The target was ribonuclease VapC46 from Mycobacterium tuberculosis.

Target sequence: MAAIYLDSSAIVKLAVREPESDALRRYLRTRHPRVSSALARAEVMRALLDKGESARKAGRRALAHLDLLRVDKRVLDLAGGLLPFELRTLDAIHLATAQRLGVDLGRLCTYDDRMRDAAKTLGMAVIAPS

Starting antibody Fv, with heavy (HC) and light (LC) chains each numbered sequentially: VH: QVQLVQSGAEVKKPGASVKVSCKASGYTSTSGIMNWMRQAPGQGLEWMGWILIGSGITTYADKFQGRVTFTLDTSISTAYMELSRLRSDDTAVYYCARLVQTDGDDPTAISIWGQGTLVTVSS VL: DVVMTQSPLSLPVTLGQPASISCRSSQSLEDDVFPPLLHWYLQKPGQSPQLLIYLVSKRASGVPDRFSGSGSGTDFTLKISRVEAEDVGVYYCMQELGMRYTFGQGTKLEIK

This is the structural model for those sequences.
């Protein structure tokens, strides 16, 4: 088992208590290492803007427990070419970052249906504990 | 049993570079993290960074960013740490260390350490 | 980076007596969703470090039950209920928040 990659949808569930949050926390306690993109700093905090200070603090804590991989030219170039055409730019950057892990990628964790479907098409193992 | 065997002690002059090797023996997976630490004489442990064994993706501690490079030779199960522009305060024992990843459910911590490599930087 | 501060830095102990080592982090290691990734290592004279306690309180394989760990937030403690001669060495706490590791300065335990 290698790294688990969390997209911003998964990280937000760590910060805001939702029906899936306990299952996700249990799953993550048995997995290491835990990685995401540096994009998640912005995406998570923006998703929590209207959730109050307590949620924003929880978001910062959740991000602090992850290794956040830099968005560099190589990742951006790879993301720009990812299919399908409908991929949003930020989702493509997450998938490109996860793809760079190669054999070190264990599972991609997402609760976003578009991300899940694109990741499966790229041959990634996907999980959404619930 | 997995063992990490490091290259021998080195004496270097200021301004030079050093490359320490760390060979895994026994069973090893094709994925995981190799960490590098150092310990100056009479001082505590200091983390330098890690490399993902499968992909070669690296993370360096801020203090060493720009001076340290981690590489792999997977054909001989060996990781390398190269530190450039050496100074006298780089004199230390350098360690490789890794987490033993089971396929199991229990998280662990770094538990396998190389024997250490003394690097002495002096004129 | 997270700074880890140990106390005391030198700990002379009489054989058979308890010992306690404190470790404080510059920021909370608590999380609503992740376990605290705080570990303790012993480096015996002339040896590489060895894992004693992981995840605050779990003993590594082969570690006697006289070693225990506790703590939360920013404050963590390693206790030895009865110090034995083989316990001599330097004890380090280590945290791995965001997979970026920092060690405390070390606590040298000696038999007086």
């Amino acid at each position: 088992m290698a790294a688990i990659y969390l997209d911003s949808s998964a990280i937000v569930k760590l910060a805001v208590r939702e029906p899936e949050s306990d299952a996700l926390r249990r799953y993550l306690r048995t997995r290491h290492p835990r990685v995401s993109s540096a994009l998640a700093r912005a995406e998570v905090m923006r998703a929590l803007l209207d959730k109050g200070e307590s949620a924003r603090k929880a978001g910062r804590r959740a991000l602090a427990h992850l290794d956040l991989l830099r968005v560099d030219k190589r990742v951006l170039d790879l993301a720009g070419g990812l299919l399908p055409f409908e991929l949003r730019t930020l989702d493509a950057i997450h998938l490109a970052t996860a793809q760079r892990l190669g054999v070190d990628l264990g599972r991609l964790c997402t609760y976003d249906d578009r991300m899940r479907d694109a990741a499966k098409t790229l041959g990634m193992a996907v999980i959404a504990p619930s | 049993q997995v063992q990490l065997v490091q290259s021998g002690a080195e004496v270097k002059k200021p301004g030079a570079s050093v490359k320490v090797s760390c060979k895994a023996s026994g069973y090893t997976s094709t994925s995981g993290i190799m960490n590098w630490m150092r310990q100056a004489p009479g001082q505590g442990l200091e983390w330098m960074g890690w490399i993902l064994i499968g992909s070669g993706i690296t993370t360096y501690a801020d203090k060493f960013q720009g001076r340290v490079t981690f590489t792999l030779d997977t054909s001989i199960s060996t990781a390398y740490m190269e530190l450039s522009r050496l100074r006298s305060d780089d004199t230390a024992v350098y360690y490789c260390a890794r987490l033993v990843q089971t396929d199991g459910d229990d998280p662990t911590a770094i538990s396998i350490w190389g024997q250490g490599t003394l690097v002495t930087v002096s004129s | 980076d997270v700074v880890m501060t140990q106390s005391p830095l030198s700990l002379p102990v009489t054989l058979g007596q308890p010992a306690s080592i404190s470790c404080r982090s510059s920021q909370s290691l608590e999380d609503d969703v992740f376990p605290p990734l705080l570990h303790w290592y012993l480096q015996k004279p002339g040896q590489s470090p060895q894992l004693l306690i992981y995840l605050v309180s779990k003993r590594a394989s082969g570690v006697p039950d006289r070693f225990s760990g506790s703590g939360s937030g920013t404050d963590f403690t390693l206790k030895i209920s009865r110090v034995e001669a083989e316990d001599v060495g330097v004890y380090y706490c280590m945290q791995e928040l965001g997979m970026r590791y920092t060690f405390g300065q070390g606590t040298k335990l000696e038999i007086k």

All structures and binding effects here came from computation, not experiment.

## Step 1: HC L52→F

HC L52, in CDR-H2, rested against target D104. Introducing L52→F improved predicted binding, and the mutant became the reference, the design on which further mutations were built. The phenylalanine kept D104 and also reached target A3, P33, V35 and L101, probably filling a hydrophobic patch that leucine could not span.

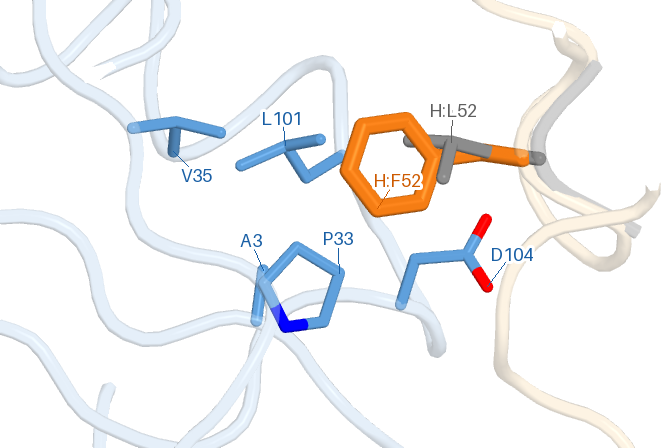
HC L52→F (old side chain gray, new orange) with target A3, P33, V35, L101 and D104 (blue). Each close-up shows one of several predicted models, with close polar atoms joined by dashes; some don't hold up in repeat predictions, and the text doesn't count them.

## Step 2: HC S55→K + LC D32→E

HC S55 touched target L101 and hydrogen-bonded to D104, while LC D32 only grazed target R25. Carrying both mutations, the binder roughly matched the reference in modelled binding, and neither was kept. The glutamate formed a salt bridge with target R61, but the lysine lacked serine's side-chain bond to D104, so gain and loss may have cancelled.

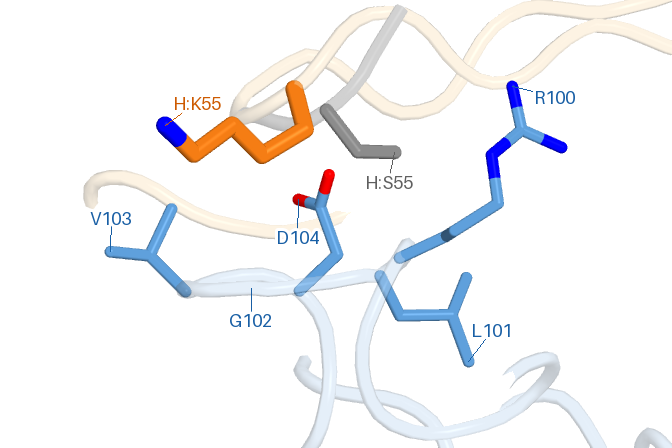
HC S55→K with target L101, G102 and D104.

## Step 3: LC D32→Y + LC F34→T

In CDR-L1, D32 made little contact, whereas F34 lay against target L28, R34 and H65. Applied to the reference, the pair was about neutral for predicted binding and was dropped. The tyrosine met target L14, R34, A62 and H65, and the threonine only R29. One aromatic ring seemed to stand in for the other.

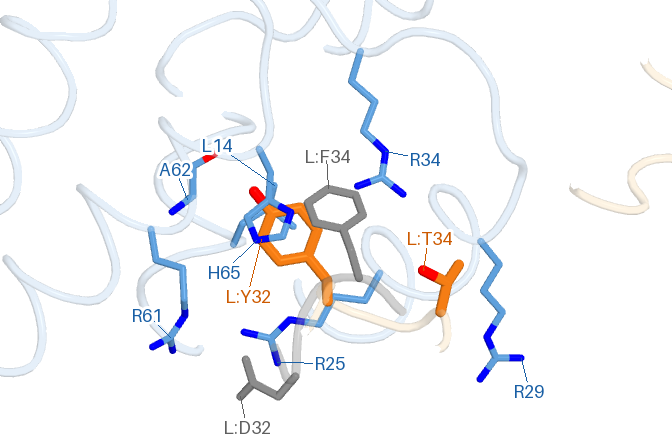
LC D32→Y + F34→T with target L14, R29, R34 and H65, the old binder overlaid on the new pose.

## Step 4: LC V33→I + LC L37→M

LC V33 touched only target L14, and LC L37 had no consistent partner. When both mutations were introduced, computed binding improved, making this the reference. The isoleucine contacted target L14, R25, R61, A62 and H65, while the methionine found no stable contact. A fuller fit against the target's helices was the likely reason, although the two mutations were not separated.

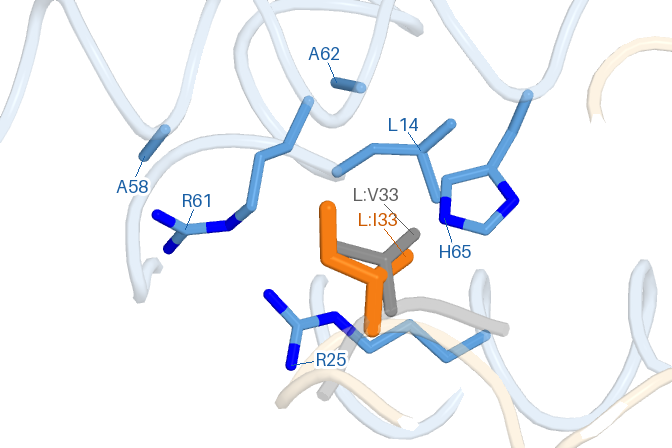
LC V33→I with target L14, R25, R61, A62 and H65.

## Step 5: LC P35→E

LC P35, in CDR-L1, leaned on target R29. With glutamate in place, the target was predicted to be engaged about as well as by the reference, which stood. The new side chain merely brushed R29, so the opposite charges apparently made no useful pair.

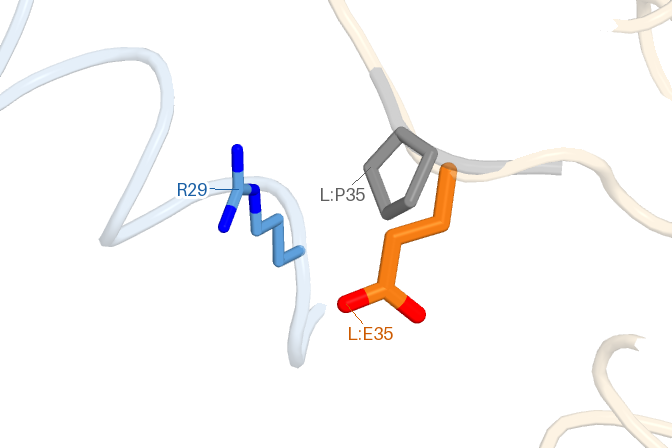
LC P35→E with target R29.

## Step 6: HC I57→S

HC I57, in CDR-H2, sat against target L69, R100 and L101. Introducing serine brought a large decline in predicted binding, and it was discarded. Only a faint contact with L69 remained at this position. The small polar side chain probably left a largely nonpolar surface uncovered.

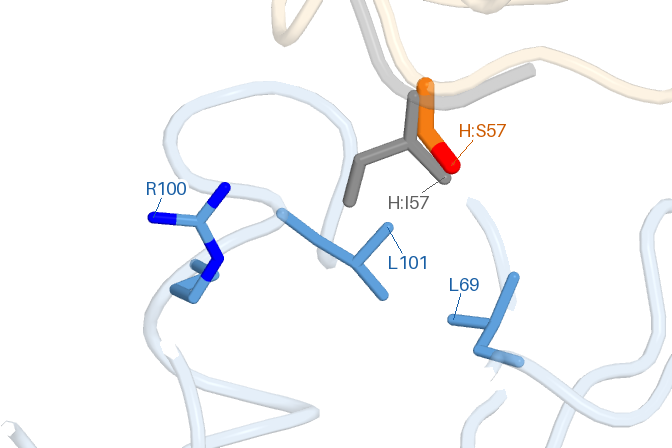
HC I57→S with target L69, R100 and L101.

## Step 7: HC G54→K

HC G54 made a backbone hydrogen bond to target D104. Carrying lysine there, the binder had a modelled interaction on a par with the reference, which was retained. The bond survived, and the lysine lay along target V103 and D104. Losses elsewhere, including the bond from HC G32 to D104, may have offset this.

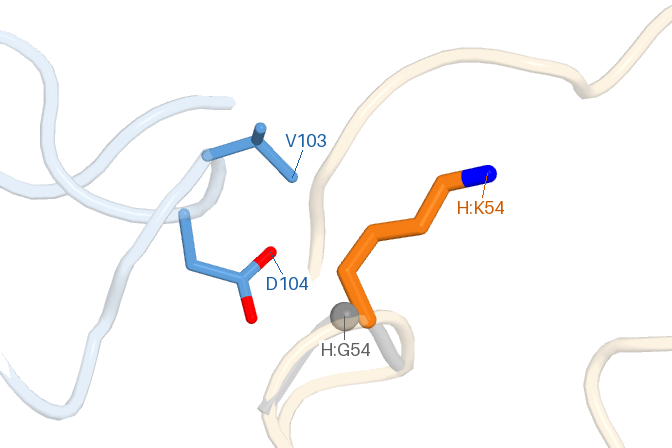
HC G54→K with target V103 and D104.

## Step 8: HC I33→V + LC I33→V

HC I33, in CDR-H1, touched target P33, and LC I33 spanned target L14, R25, R61, A62 and H65. Shortening both disfavored predicted binding, and the pair was dropped. HC V33 scarcely reached P33, and LC V33 held only H65. The lost light-chain packing was a plausible cause, consistent with step 4, though this step alone could not assign it.

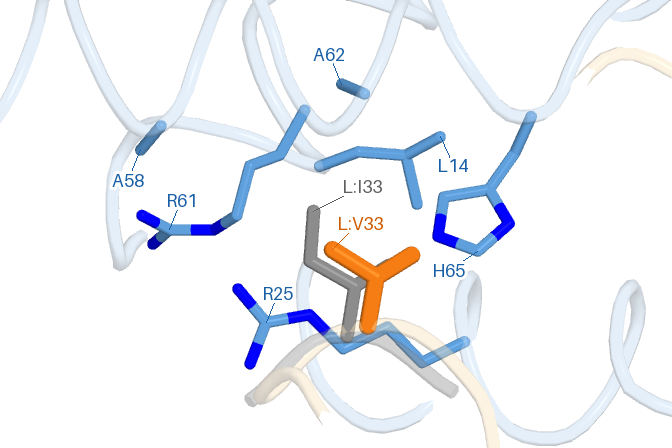
LC I33→V with target L14, R25, R61, A62 and H65.

## Step 9: HC T108→V + HC A109→Y

Neither CDR-H3 residue had a lasting target contact. When both were mutated, computed binding held roughly steady and the reference stayed. The valine skimmed target T30 and H32 and the tyrosine found no regular partner, so the extra bulk probably buried little surface.

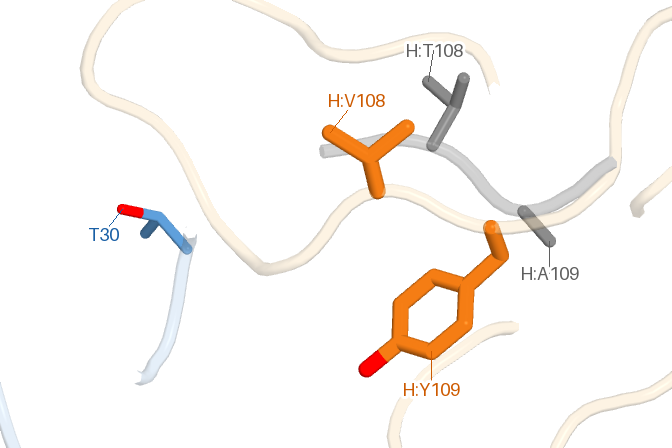
HC T108→V + A109→Y with target T30.

## Step 10: LC M37→H + LC E96→N

LC M37 had no stable contact, while LC E96, in CDR-L3, hydrogen-bonded to target H32. With both mutations in place, predicted engagement was worse than for the reference, and neither was kept. The histidine grazed target R29 and R34, the asparagine lost the H32 bond, and LC G98 lost its backbone bond to target A64. The missing bonds may explain the decline, but either mutation could have been responsible.

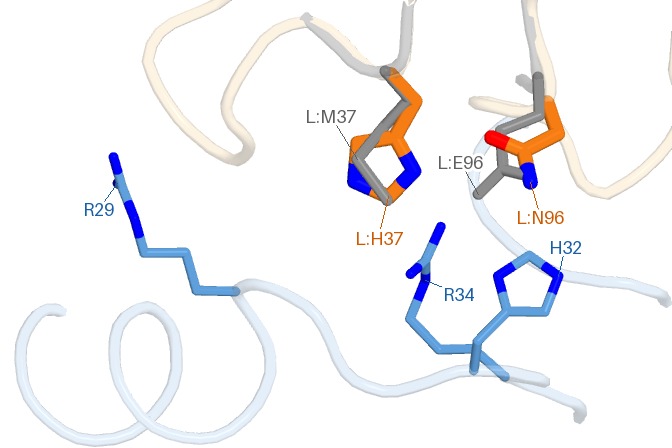
LC M37→H + E96→N with target R29, H32 and R34.

## Step 11: LC D31→N

LC D31, in CDR-L1, lay against target R61 and hydrogen-bonded to H65. Introducing asparagine lowered predicted binding, so aspartate stayed. The H65 bond persisted, but the R61 contact went, and LC I33 lost both R61 and H65. The negative charge probably helped hold the loop near the arginine.

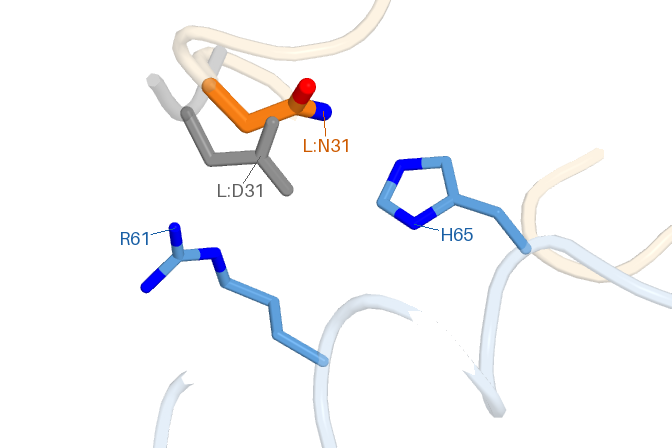
LC D31→N with target R61 and H65.

## Step 12: HC I33→V + HC A109→Y

HC I33 rested on target P33, and HC A109 had no consistent partner. Carrying both mutations, the binder formed a slightly stronger modelled interaction and became the reference. The new side chains' contacts did not explain this: valine hardly reached P33, and tyrosine made no firm contact. However, HC T108 gained hydrogen bonds to the backbone of target T30, suggesting that CDR-H3 had settled differently. Neither mutation was tested alone.

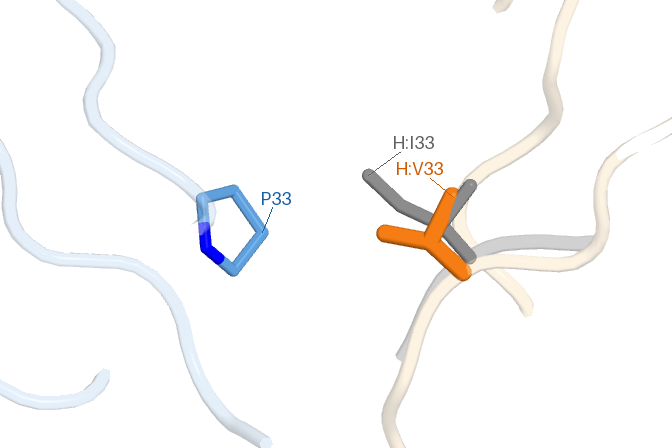
HC I33→V with target P33.

## Step 13: HC T108→V + HC Y109→A

HC T108 now hydrogen-bonded to the backbone of target T30 and H32 and touched R31 and H32, while HC Y109 had no regular partner. Applied to the reference, the pair left predicted binding about level and was not adopted. The valine only rested on T30, and the alanine made no lasting contact. New backbone bonds from HC S31 and G32 to target M1 may have compensated, so the threonine's bonds appeared dispensable.

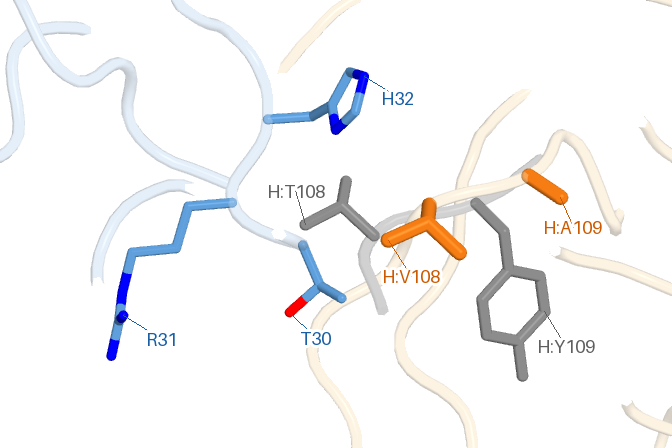
HC T108→V + Y109→A with target T30, R31 and H32.

## Step 14: HC I53→K + HC S55→W

In CDR-H2, I53 just brushed target D104, while S55 hydrogen-bonded to it and touched target L101. When both mutations were introduced, computed binding declined sharply, and they were discarded. Neither new residue could be placed reliably, so contacts offered no explanation. Position 55 had accepted a flexible lysine in step 2; rigid tryptophan may not have fitted, or lysine at 53 may have disturbed the loop.

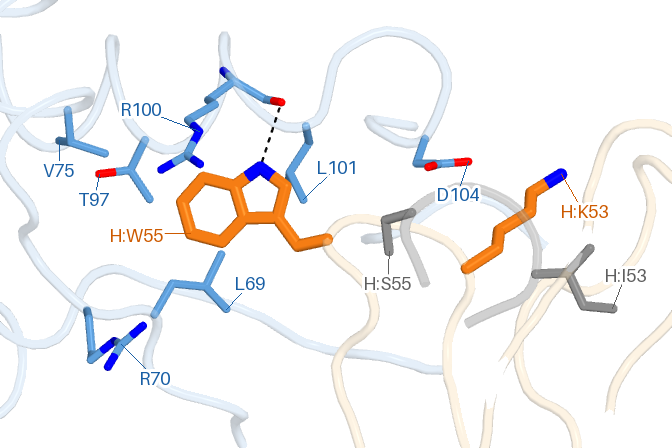
HC I53→K + S55→W with target L69, R100, L101 and D104, the old binder overlaid on the new pose.

## Final design

The best design came from step 12 and carried HC I33→V + L52→F + A109→Y and LC V33→I + L37→M. It was predicted to bind far better than the start, with a confidently modelled interface.

Final sequence: VH: QVQLVQSGAEVKKPGASVKVSCKASGYTSTSGVMNWMRQAPGQGLEWMGWIFIGSGITTYADKFQGRVTFTLDTSISTAYMELSRLRSDDTAVYYCARLVQTDGDDPTYISIWGQGTLVTVSS VL: DVVMTQSPLSLPVTLGQPASISCRSSQSLEDDIFPPMLHWYLQKPGQSPQLLIYLVSKRASGVPDRFSGSGSGTDFTLKISRVEAEDVGVYYCMQELGMRYTFGQGTKLEIK

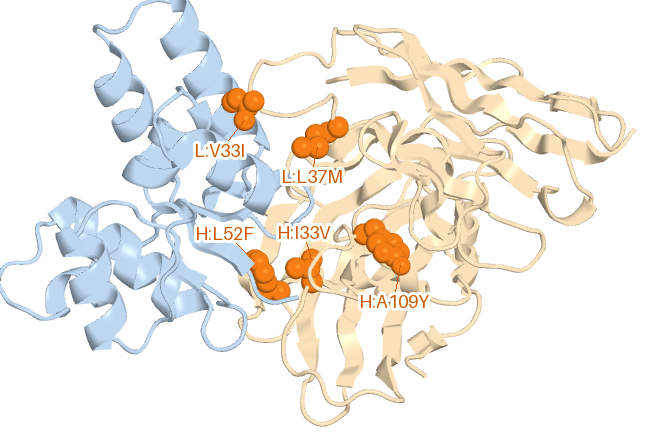
The final complex, with the target pale blue, the binder pale orange and side chains changed from the start as orange spheres.

## What the target wants

The predictions favored substantial hydrophobic side chains on two surfaces. Around target P33, V35 and L101, these were phenylalanine at HC 52 and isoleucine at HC 57. Against the helices bearing target L14, R61 and H65, they appeared to be isoleucine at LC 33 and a nearby aromatic ring, such as LC F34.

The favored polar partners were aspartate at LC 31 beside target R61 and, less certainly, glutamate at LC 96 for target H32, with CDR-H2 keeping its backbone bonds to target D104.

The predictions argued against a small polar residue at HC 57, neutralizing LC D31, and combining HC K53 with W55. Added charges at HC 54 or LC 35 brought no expected gain.